# Editing a minibinder against a DUF6285 protein

The target was a DUF6285 domain-containing protein from Chloroflexota, possibly one domain of a longer chain. Its binding site was a mostly helical surface with adjoining loops, mixing nonpolar and charged side chains.

Target sequence: MYDRPTAQELIEAVRLHLEQAIIPAVKADRKLYFQTLVAINVLKIVEREMTLREDHLEAEWERMNTFIEGGSLFEFARTDQREDVLRLANRTLCQEIRQGKYDDDDHALFAHLKQTVMEQLEVANPRYLKKLAAEDTDPSRDAWHNR

Starting minibinder, 94 residues: DFEKLEKAAEKFFEAADDDDSDDEEVFKAFDEAVEAAEEFAASNPDLSPEFRELFLDIFAKNLFQIAFLATDKPPKKALREKAERFYEFKEALR

Co-folded model of the target and the binder:
């Protein structure tokens, strides 16, 4: 267990400094302003990943396990070991798709891949994901707490 | 330059948001937007190599995720092709 501030708190502090002090100071310099906006976006991505990573790994494995066996390895692994299990399973699933194991209209496989990309987008660009949800009344939106 | 990148990104979002666009139109616009971003980064010597790579990776990943979801209509012919695009993109980013 580490002392405070946590890694997440350290990242948030730097991002807030960039937003509150650096952006106003560089706004007249178009290139530096753009570079600072990108840096802020990177830190936001890191913050969301820290918050969502374990939930996303567990959710991805739960779906993946219907295609590729390995549940005991994942269940007892640490978070970094869980990524290794998923990486191997994704490689195996990719090989099986390339070999023609799944029909071209396999709805379960498509739904699994779609959900994985939605989880990735939740980290990368949650505003766009929310826009898609508003246009396409997706039932998975029950997981959203932000109202 | 930046204006060319803005135009390519706008074209991509128009294709992604258009229900009548087919998968090939969306991914062509994706490829063109990524190419425009590469040209923008290359034409701007003030960007450090590390920052240039970071920007391109984030831009390409975000647009790919959007392209993938924009082509999520139930495709009777496209699952294997769509899965290949997903895994090829993951391999390209290393």
């Amino acid at each position: 267990m580490y002392d405070r501030p946590t890694a997440q708190e350290l990242i948030e502090a730097v991002r807030l400094h960039l937003e509150q002090a650096i952006i106003p100071a560089v706004k007249a310099d178009r290139k530096l302003y753009f570079q600072t906006l990108v840096a802020i976006n990177v830190l936001k991505i890191v913050e969301r990943e820290m918050t969502l990573r374990e939930d996303h790994l567990e959710a991805e494995w739960e779906r993946m396990n219907t295609f590729i066996e390995g549940g005991s390895l994942f269940e007892f692994a640490r978070t970094d070991q869980r990524e290794d299990v998923l990486r191997l399973a994704n490689r195996t699933l990719c090989q099986e798709i390339r070999q023609g194991k799944y029909d071209d209209d396999d709805h379960a496989l498509f739904a699994h891949l779609k959900q994985t990309v939605m989880e990735q987008l939740e980290v990368a660009n949650p505003r766009y994901l929310k826009k898609l949800a508003a246009e396409d009344t997706d039932p998975s939106r029950d997981a959203w707490h932000n109202r | 330059d930046f204006e060319k990148l803005e135009k390519a990104a706008e074209k991509f979002f128009e294709a992604a948001d258009d229900d009548d666009s087919d998968d090939e139109e969306v991914f062509k616009a994706f490829d063109e937007a990524v190419e425009a971003a590469e040209e923008f980064a290359a034409s701007n010597p003030d960007l450090s190599p590390e920052f240039r790579e970071l920007f391109l990776d984030i831009f390409a990943k975000n647009l790919f995720q959007i392209a993938f979801l924009a082509t999520d209509k139930p495709p009777k012919k496209a699952l294997r092709e769509k899965a290949e695009r997903f895994y090829e993109f993951k391999e390209a980013l290393r």

All structures and binding outcomes here were computed, not measured. Each variant was built from the best design so far, called the reference, and compared with it. Edits always name binder positions.

## 1. F51S + D72M + A83W

These edits rendered the binder less potent in the prediction and were dropped. In binder helix 3, Phe51 had rested against target Gln35 and Val38, whereas serine made no lasting contact, plausibly leaving that surface uncovered. Met72 stayed against target Phe110 and Lys114 without aspartate's salt bridge. Trp83, in helix 4, kept target Ile97 and added Leu113.

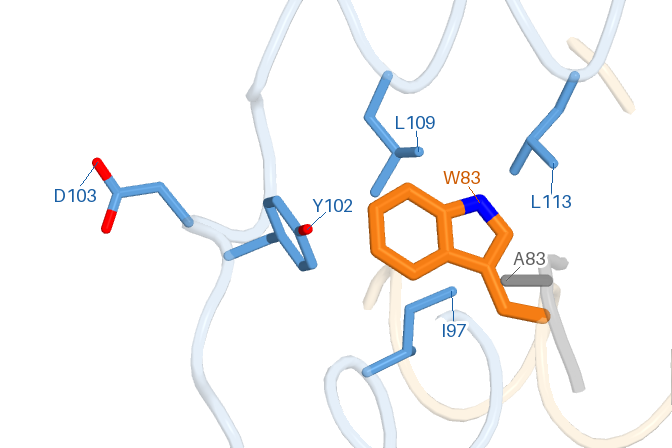
A83W near target Ile97, Leu109 and Leu113, with the old side chain gray, the new one orange and target residues blue. Each close-up shows one of several predicted models, with close polar atoms joined by dashes; a bond that most other predictions lack is treated as absent in the text.

## 2. L79W + A83K

The predicted effect on binding was unfavorable, and the reference stood. In helix 4, Leu79 had touched target Asp104, Asp106 and Phe110; tryptophan lost Asp106. Lys83 reached beyond target Ile97 to Leu109 and Leu113, placing a charged side chain among nonpolar ones. Either enlargement may have fitted poorly.

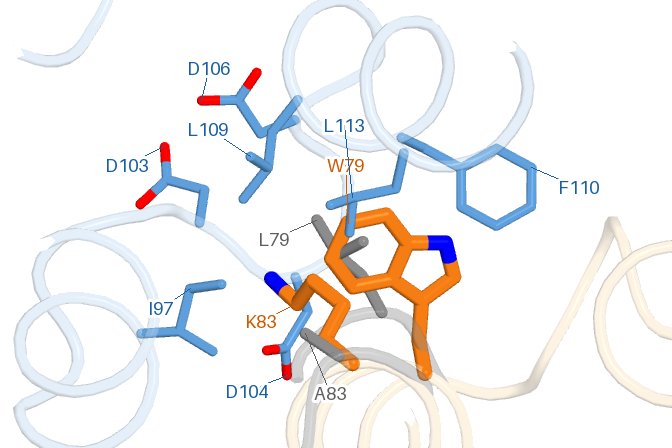
L79W and A83K among target Ile97, Asp104, Asp106, Leu109, Phe110 and Leu113.

## 3. F40M + R80Y

Owing to this pair, the modelled complex weakened, so neither edit was kept. Phe40 in helix 2 had lain against target Phe34, a contact methionine did not maintain. Tyr80 exchanged arginine's packing and backbone hydrogen bond with target Arg98 for Ile97, Leu109 and Leu113. The new nonpolar contacts apparently did not offset the losses.

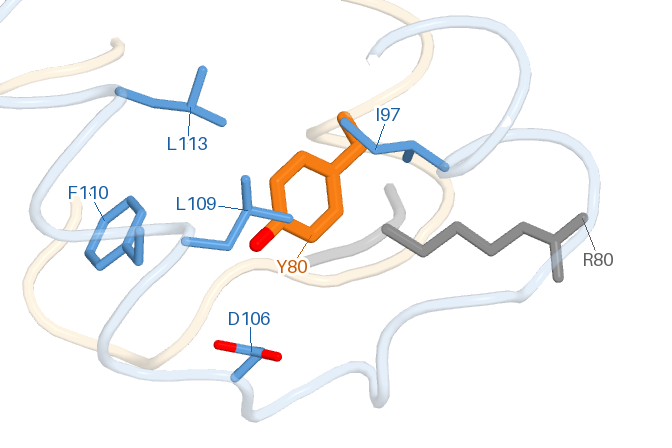
R80Y near target Ile97, Leu109 and Leu113, with the old binder laid onto the new pose.

## 4. K82R + Y87Q

This pair left the binder far less potent by prediction and was discarded. No reliable pose emerged, so the new contacts were unknown. In helix 4, Lys82 had touched target Phe110, while Tyr87 had hydrogen-bonded to target Asn90 and covered Cys94 and Ile97. Glutamine can hydrogen-bond but lacks the ring's broad surface, one possible cause.

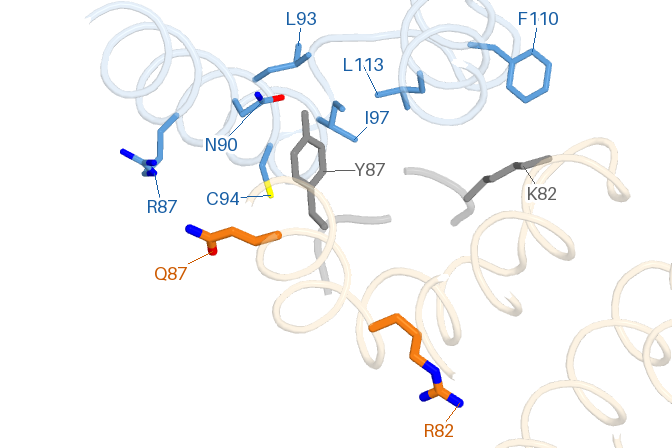
Y87Q and K82R laid onto the earlier design's pose, near target Asn90, Cys94, Ile97 and Phe110.

## 5. N44W + F51N + K77Y

The computed effect was strongly unfavorable, and the reference remained. Loop residue Asn44 had only grazed target Lys31; tryptophan packed against and hydrogen-bonded to target Gln35. However, Asn51 lost phenylalanine's contacts, and binder Leu47, Leu54 and Ile58 lost theirs with target Gln35, Val42 and Ile45, suggesting that the whole nonpolar strip had loosened. Tyr77 gave up lysine's marginal contact with target Asp104.

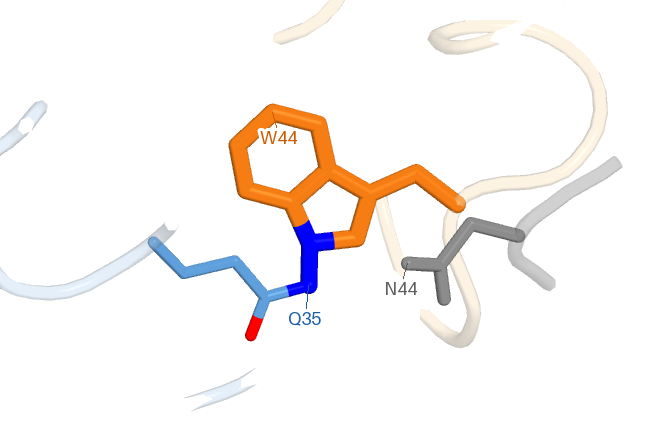
N44W beside target Gln35, with the old binder laid onto the new pose.

## 6. F55P + Y87N

With these edits the predicted complex weakened greatly, and both were dropped. The binder could not be placed with confidence. Phe55 had covered target Phe34 and Val38, and proline, lacking a backbone amide hydrogen, may also have distorted helix 3. Asparagine again removed the ring at position 87.

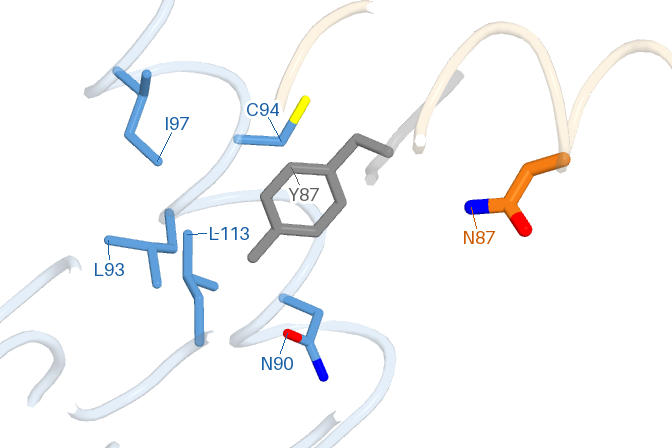
Y87N laid onto the earlier design's pose, near target Asn90, Cys94 and Ile97.

## 7. F13M + F51P + R80V

These edits made the binder much less potent in the model and were set aside. Without a trustworthy pose, only the former contacts were known: Phe13 in helix 1 with target Tyr128, Phe51 with target Gln35 and Val38, and Arg80 with target Arg98. Three regions changed together, and proline again entered helix 3, so no single cause could be assigned.

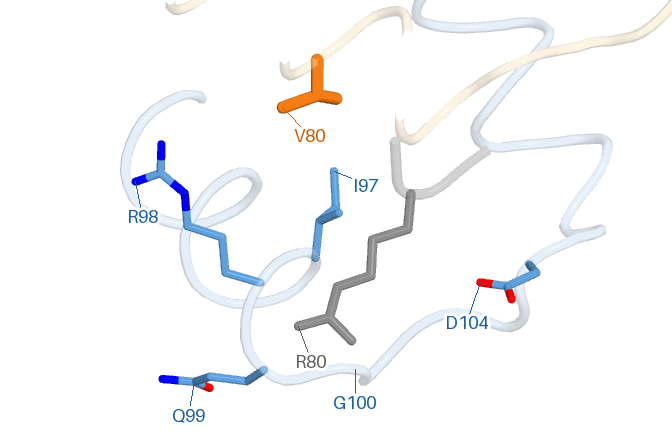
R80V laid onto the earlier design's pose, near target Ile97 and Arg98.

## 8. F68M + L79F

The expected effect on binding was unfavorable, leaving the reference unchanged. Phe68 in helix 3 had spanned target Leu113 and Val117; methionine held only Val117. Phe79 gained target Leu109 and Leu113 but lost Asp106, and binder Lys82 left target Phe110. As with tryptophan, a ring at position 79 may have disturbed the local packing.

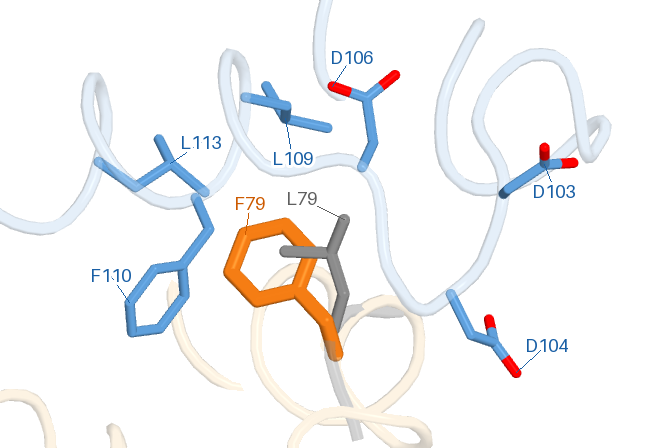
L79F among target Asp104, Asp106, Leu109, Phe110 and Leu113.

## 9. R80W + Y87L

The computed complex weakened with this pair, which was not retained. Trp80 touched target Ile97 instead of Arg98. Leu87 kept target Cys94 but lost Ile97 and the hydrogen bond to Asn90. Alongside the glutamine and asparagine variants, this suggested that position 87 benefited from both ring and hydroxyl, although it was never edited alone.

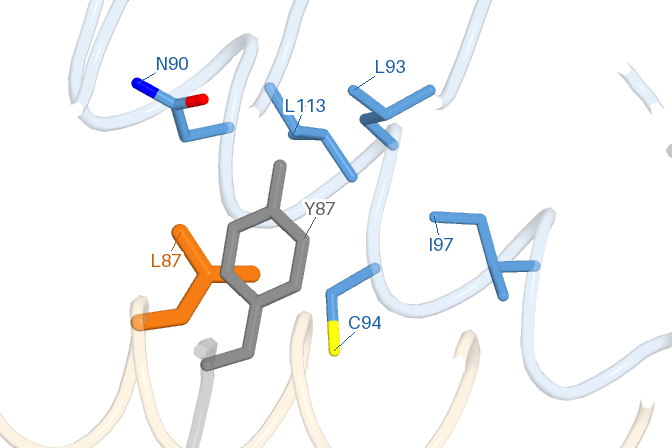
Y87L near target Asn90, Cys94 and Ile97.

## 10. I58F + Q65L

These helix 3 edits left predicted potency about the same, and the reference was kept. Phe58 retained target Ile45 and traded Val42 for Asn41. Leu65 lay against target Val117, Gln120 and Leu121, as glutamine had. Leucine suited that largely nonpolar patch chemically, but any benefit may have been offset elsewhere, since binder Phe13 and Asp17 lost contacts with target Tyr128.

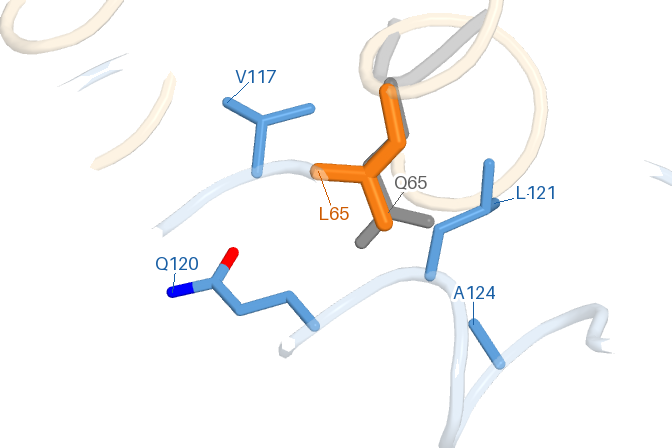
Q65L beside target Val117, Gln120 and Leu121.

## 11. F51L + D72E

The modelled effect was unfavorable, and the pair was dropped. Leu51 kept target Gln35 but no longer reached Val38, suggesting that nonpolar character without phenylalanine's size was insufficient. Glu72 still touched target Phe110 but lost Lys114, despite preserving the negative charge.

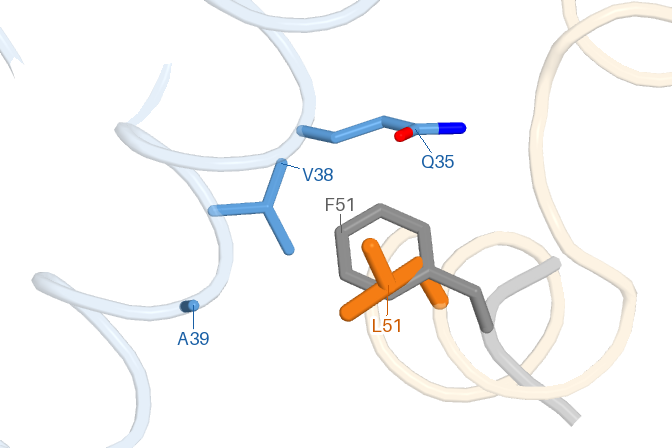
F51L near target Gln35 and Val38.

## 12. F2S + D17I + K82I

Owing to these edits, the predicted complex weakened sharply, so none was kept. No dependable pose was found. Near the binder's N-terminus, Phe2 had touched target Arg30 and Phe34. Asp17 in helix 1 had hydrogen-bonded to target Tyr128 and paired with Lys131, neither of which isoleucine's side chain can do. That loss could have mattered, as could replacing Lys82 beside target Phe110.

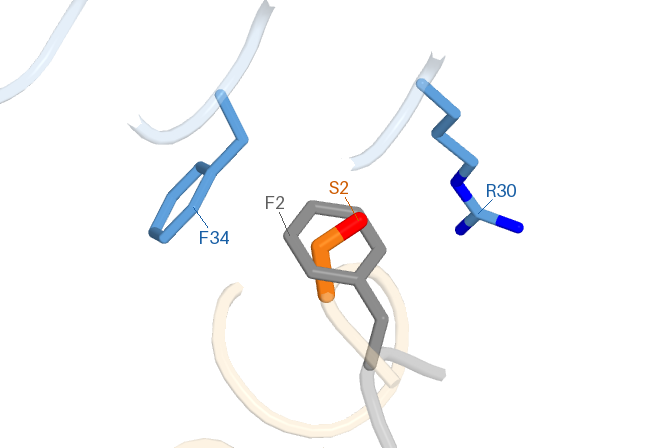
F2S laid onto the earlier design's pose, near target Arg30 and Phe34.

## 13. D46E + L47Y + L69D

These edits rendered the binder less potent by computation and were not carried forward. In the loop before helix 3, Glu46 preserved the salt bridge to target Lys31, and Tyr47 added target Phe34 to Gln35. Leu69 had nestled against target Val117, Met118 and Leu132; aspartate instead paired with Lys114 and hydrogen-bonded to Tyr128. These polar bonds probably did not repay the lost hydrophobic packing.

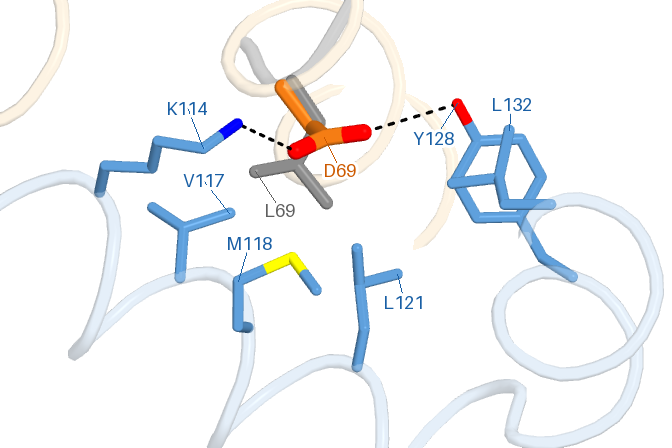
L69D among target Lys114, Val117, Met118, Tyr128 and Leu132.

## 14. D46S + E88P

The predicted effect was unfavorable, and the reference held. Ser46 lost the salt bridge to target Lys31 and only brushed Gln35. Glu88 had scarcely met target Arg98, whereas proline touched Gln120 as the binder shifted position. Either the missing charge or a proline-distorted helix 4 could have been responsible.

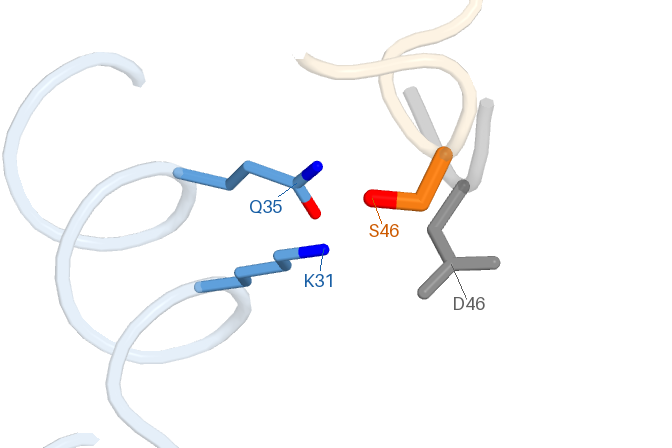
D46S near target Lys31 and Gln35.

## 15. F2N + D72R

With this pair the modelled complex strengthened, and the variant became the reference. Asn2 gave up target Phe34 and only grazed Arg30. Arg72 left target Phe110 and Lys114 for a salt bridge with Asp142. Binder Asp19 also paired with target Arg141, and binder Phe68 gained target Phe110.

Methionine and glutamate at position 72 had also lost the Lys114 bridge, but only arginine found an acidic partner. New charge pairs near the target's C-terminus therefore offered a plausible explanation, though neither edit was isolated.

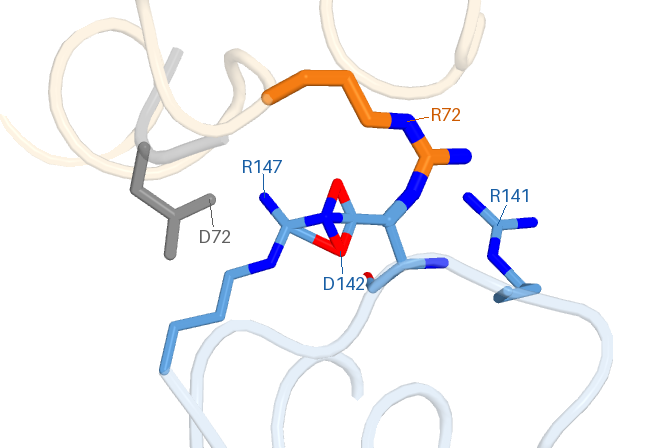
D72R near target Arg141 and Asp142, with the old binder laid onto the new pose.

## 16. Q65L + L79T + R94Q

These edits made the binder more potent in the prediction and were all kept. Leu65 again preserved glutamine's contacts with target Val117, Gln120 and Leu121. In the new reference, Leu79 had made a backbone-to-backbone hydrogen bond with target Asp104 and touched Asp105, His107 and Phe110. Threonine kept that bond, added another to the Asp104 backbone, and exchanged His107 for Asp106.

A small hydroxyl-bearing residue plausibly suited this acidic loop better than the rings had, though Leu65 may have contributed. Neither arginine nor glutamine at terminal position 94 held a steady target contact.

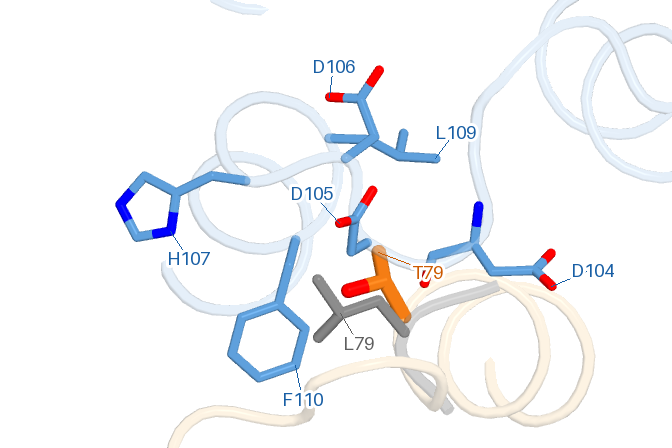
L79T beside target Asp104, Asp105, Asp106 and Phe110.

## The best design and what the target favors

Variant 16 was best overall, carrying F2N + Q65L + D72R + L79T + R94Q. Its predicted binding was far better than the starting design's, and its modelled interface was confident.

Final sequence: DNEKLEKAAEKFFEAADDDDSDDEEVFKAFDEAVEAAEEFAASNPDLSPEFRELFLDIFAKNLFLIAFLATRKPPKKATREKAERFYEFKEALQ

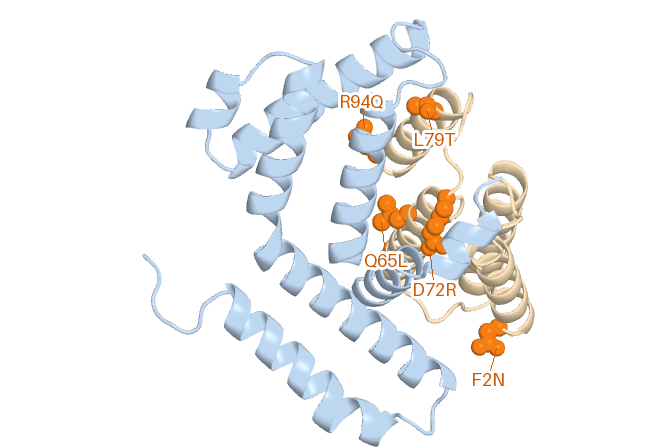
The final complex, target pale blue and binder pale orange, with side chains that differ from the start as orange spheres.

The predictions favored broad nonpolar coverage, though grouped edits left individual contributions uncertain. Binder Phe40, Phe51, Leu54, Phe55 and Ile58 covered target Phe34, Val38, Val42 and Ile45. Binder Leu65, Phe68, Leu69 and Phe86 covered the patch around target Leu113, Val117 and Leu121. Binder Tyr87 supplied a ring and hydroxyl for target Asn90, Cys94 and Ile97.

Around these patches, the predictions favored complementary polar groups: binder Asp46 for target Lys31, Asp17 for Tyr128 and Lys131, Asp19 for Arg141, and Thr79 for the Asp104 backbone. Binder Arg72 faced the target's acidic C-terminal region, pairing with Glu135 and Asp136 in the final model.

The disfavored variants suggested avoiding smaller replacements for binder Phe51 or Tyr87, a charge at position 69, bulky residues at 83, rings at 79 or 80, and prolines within the binder's helices.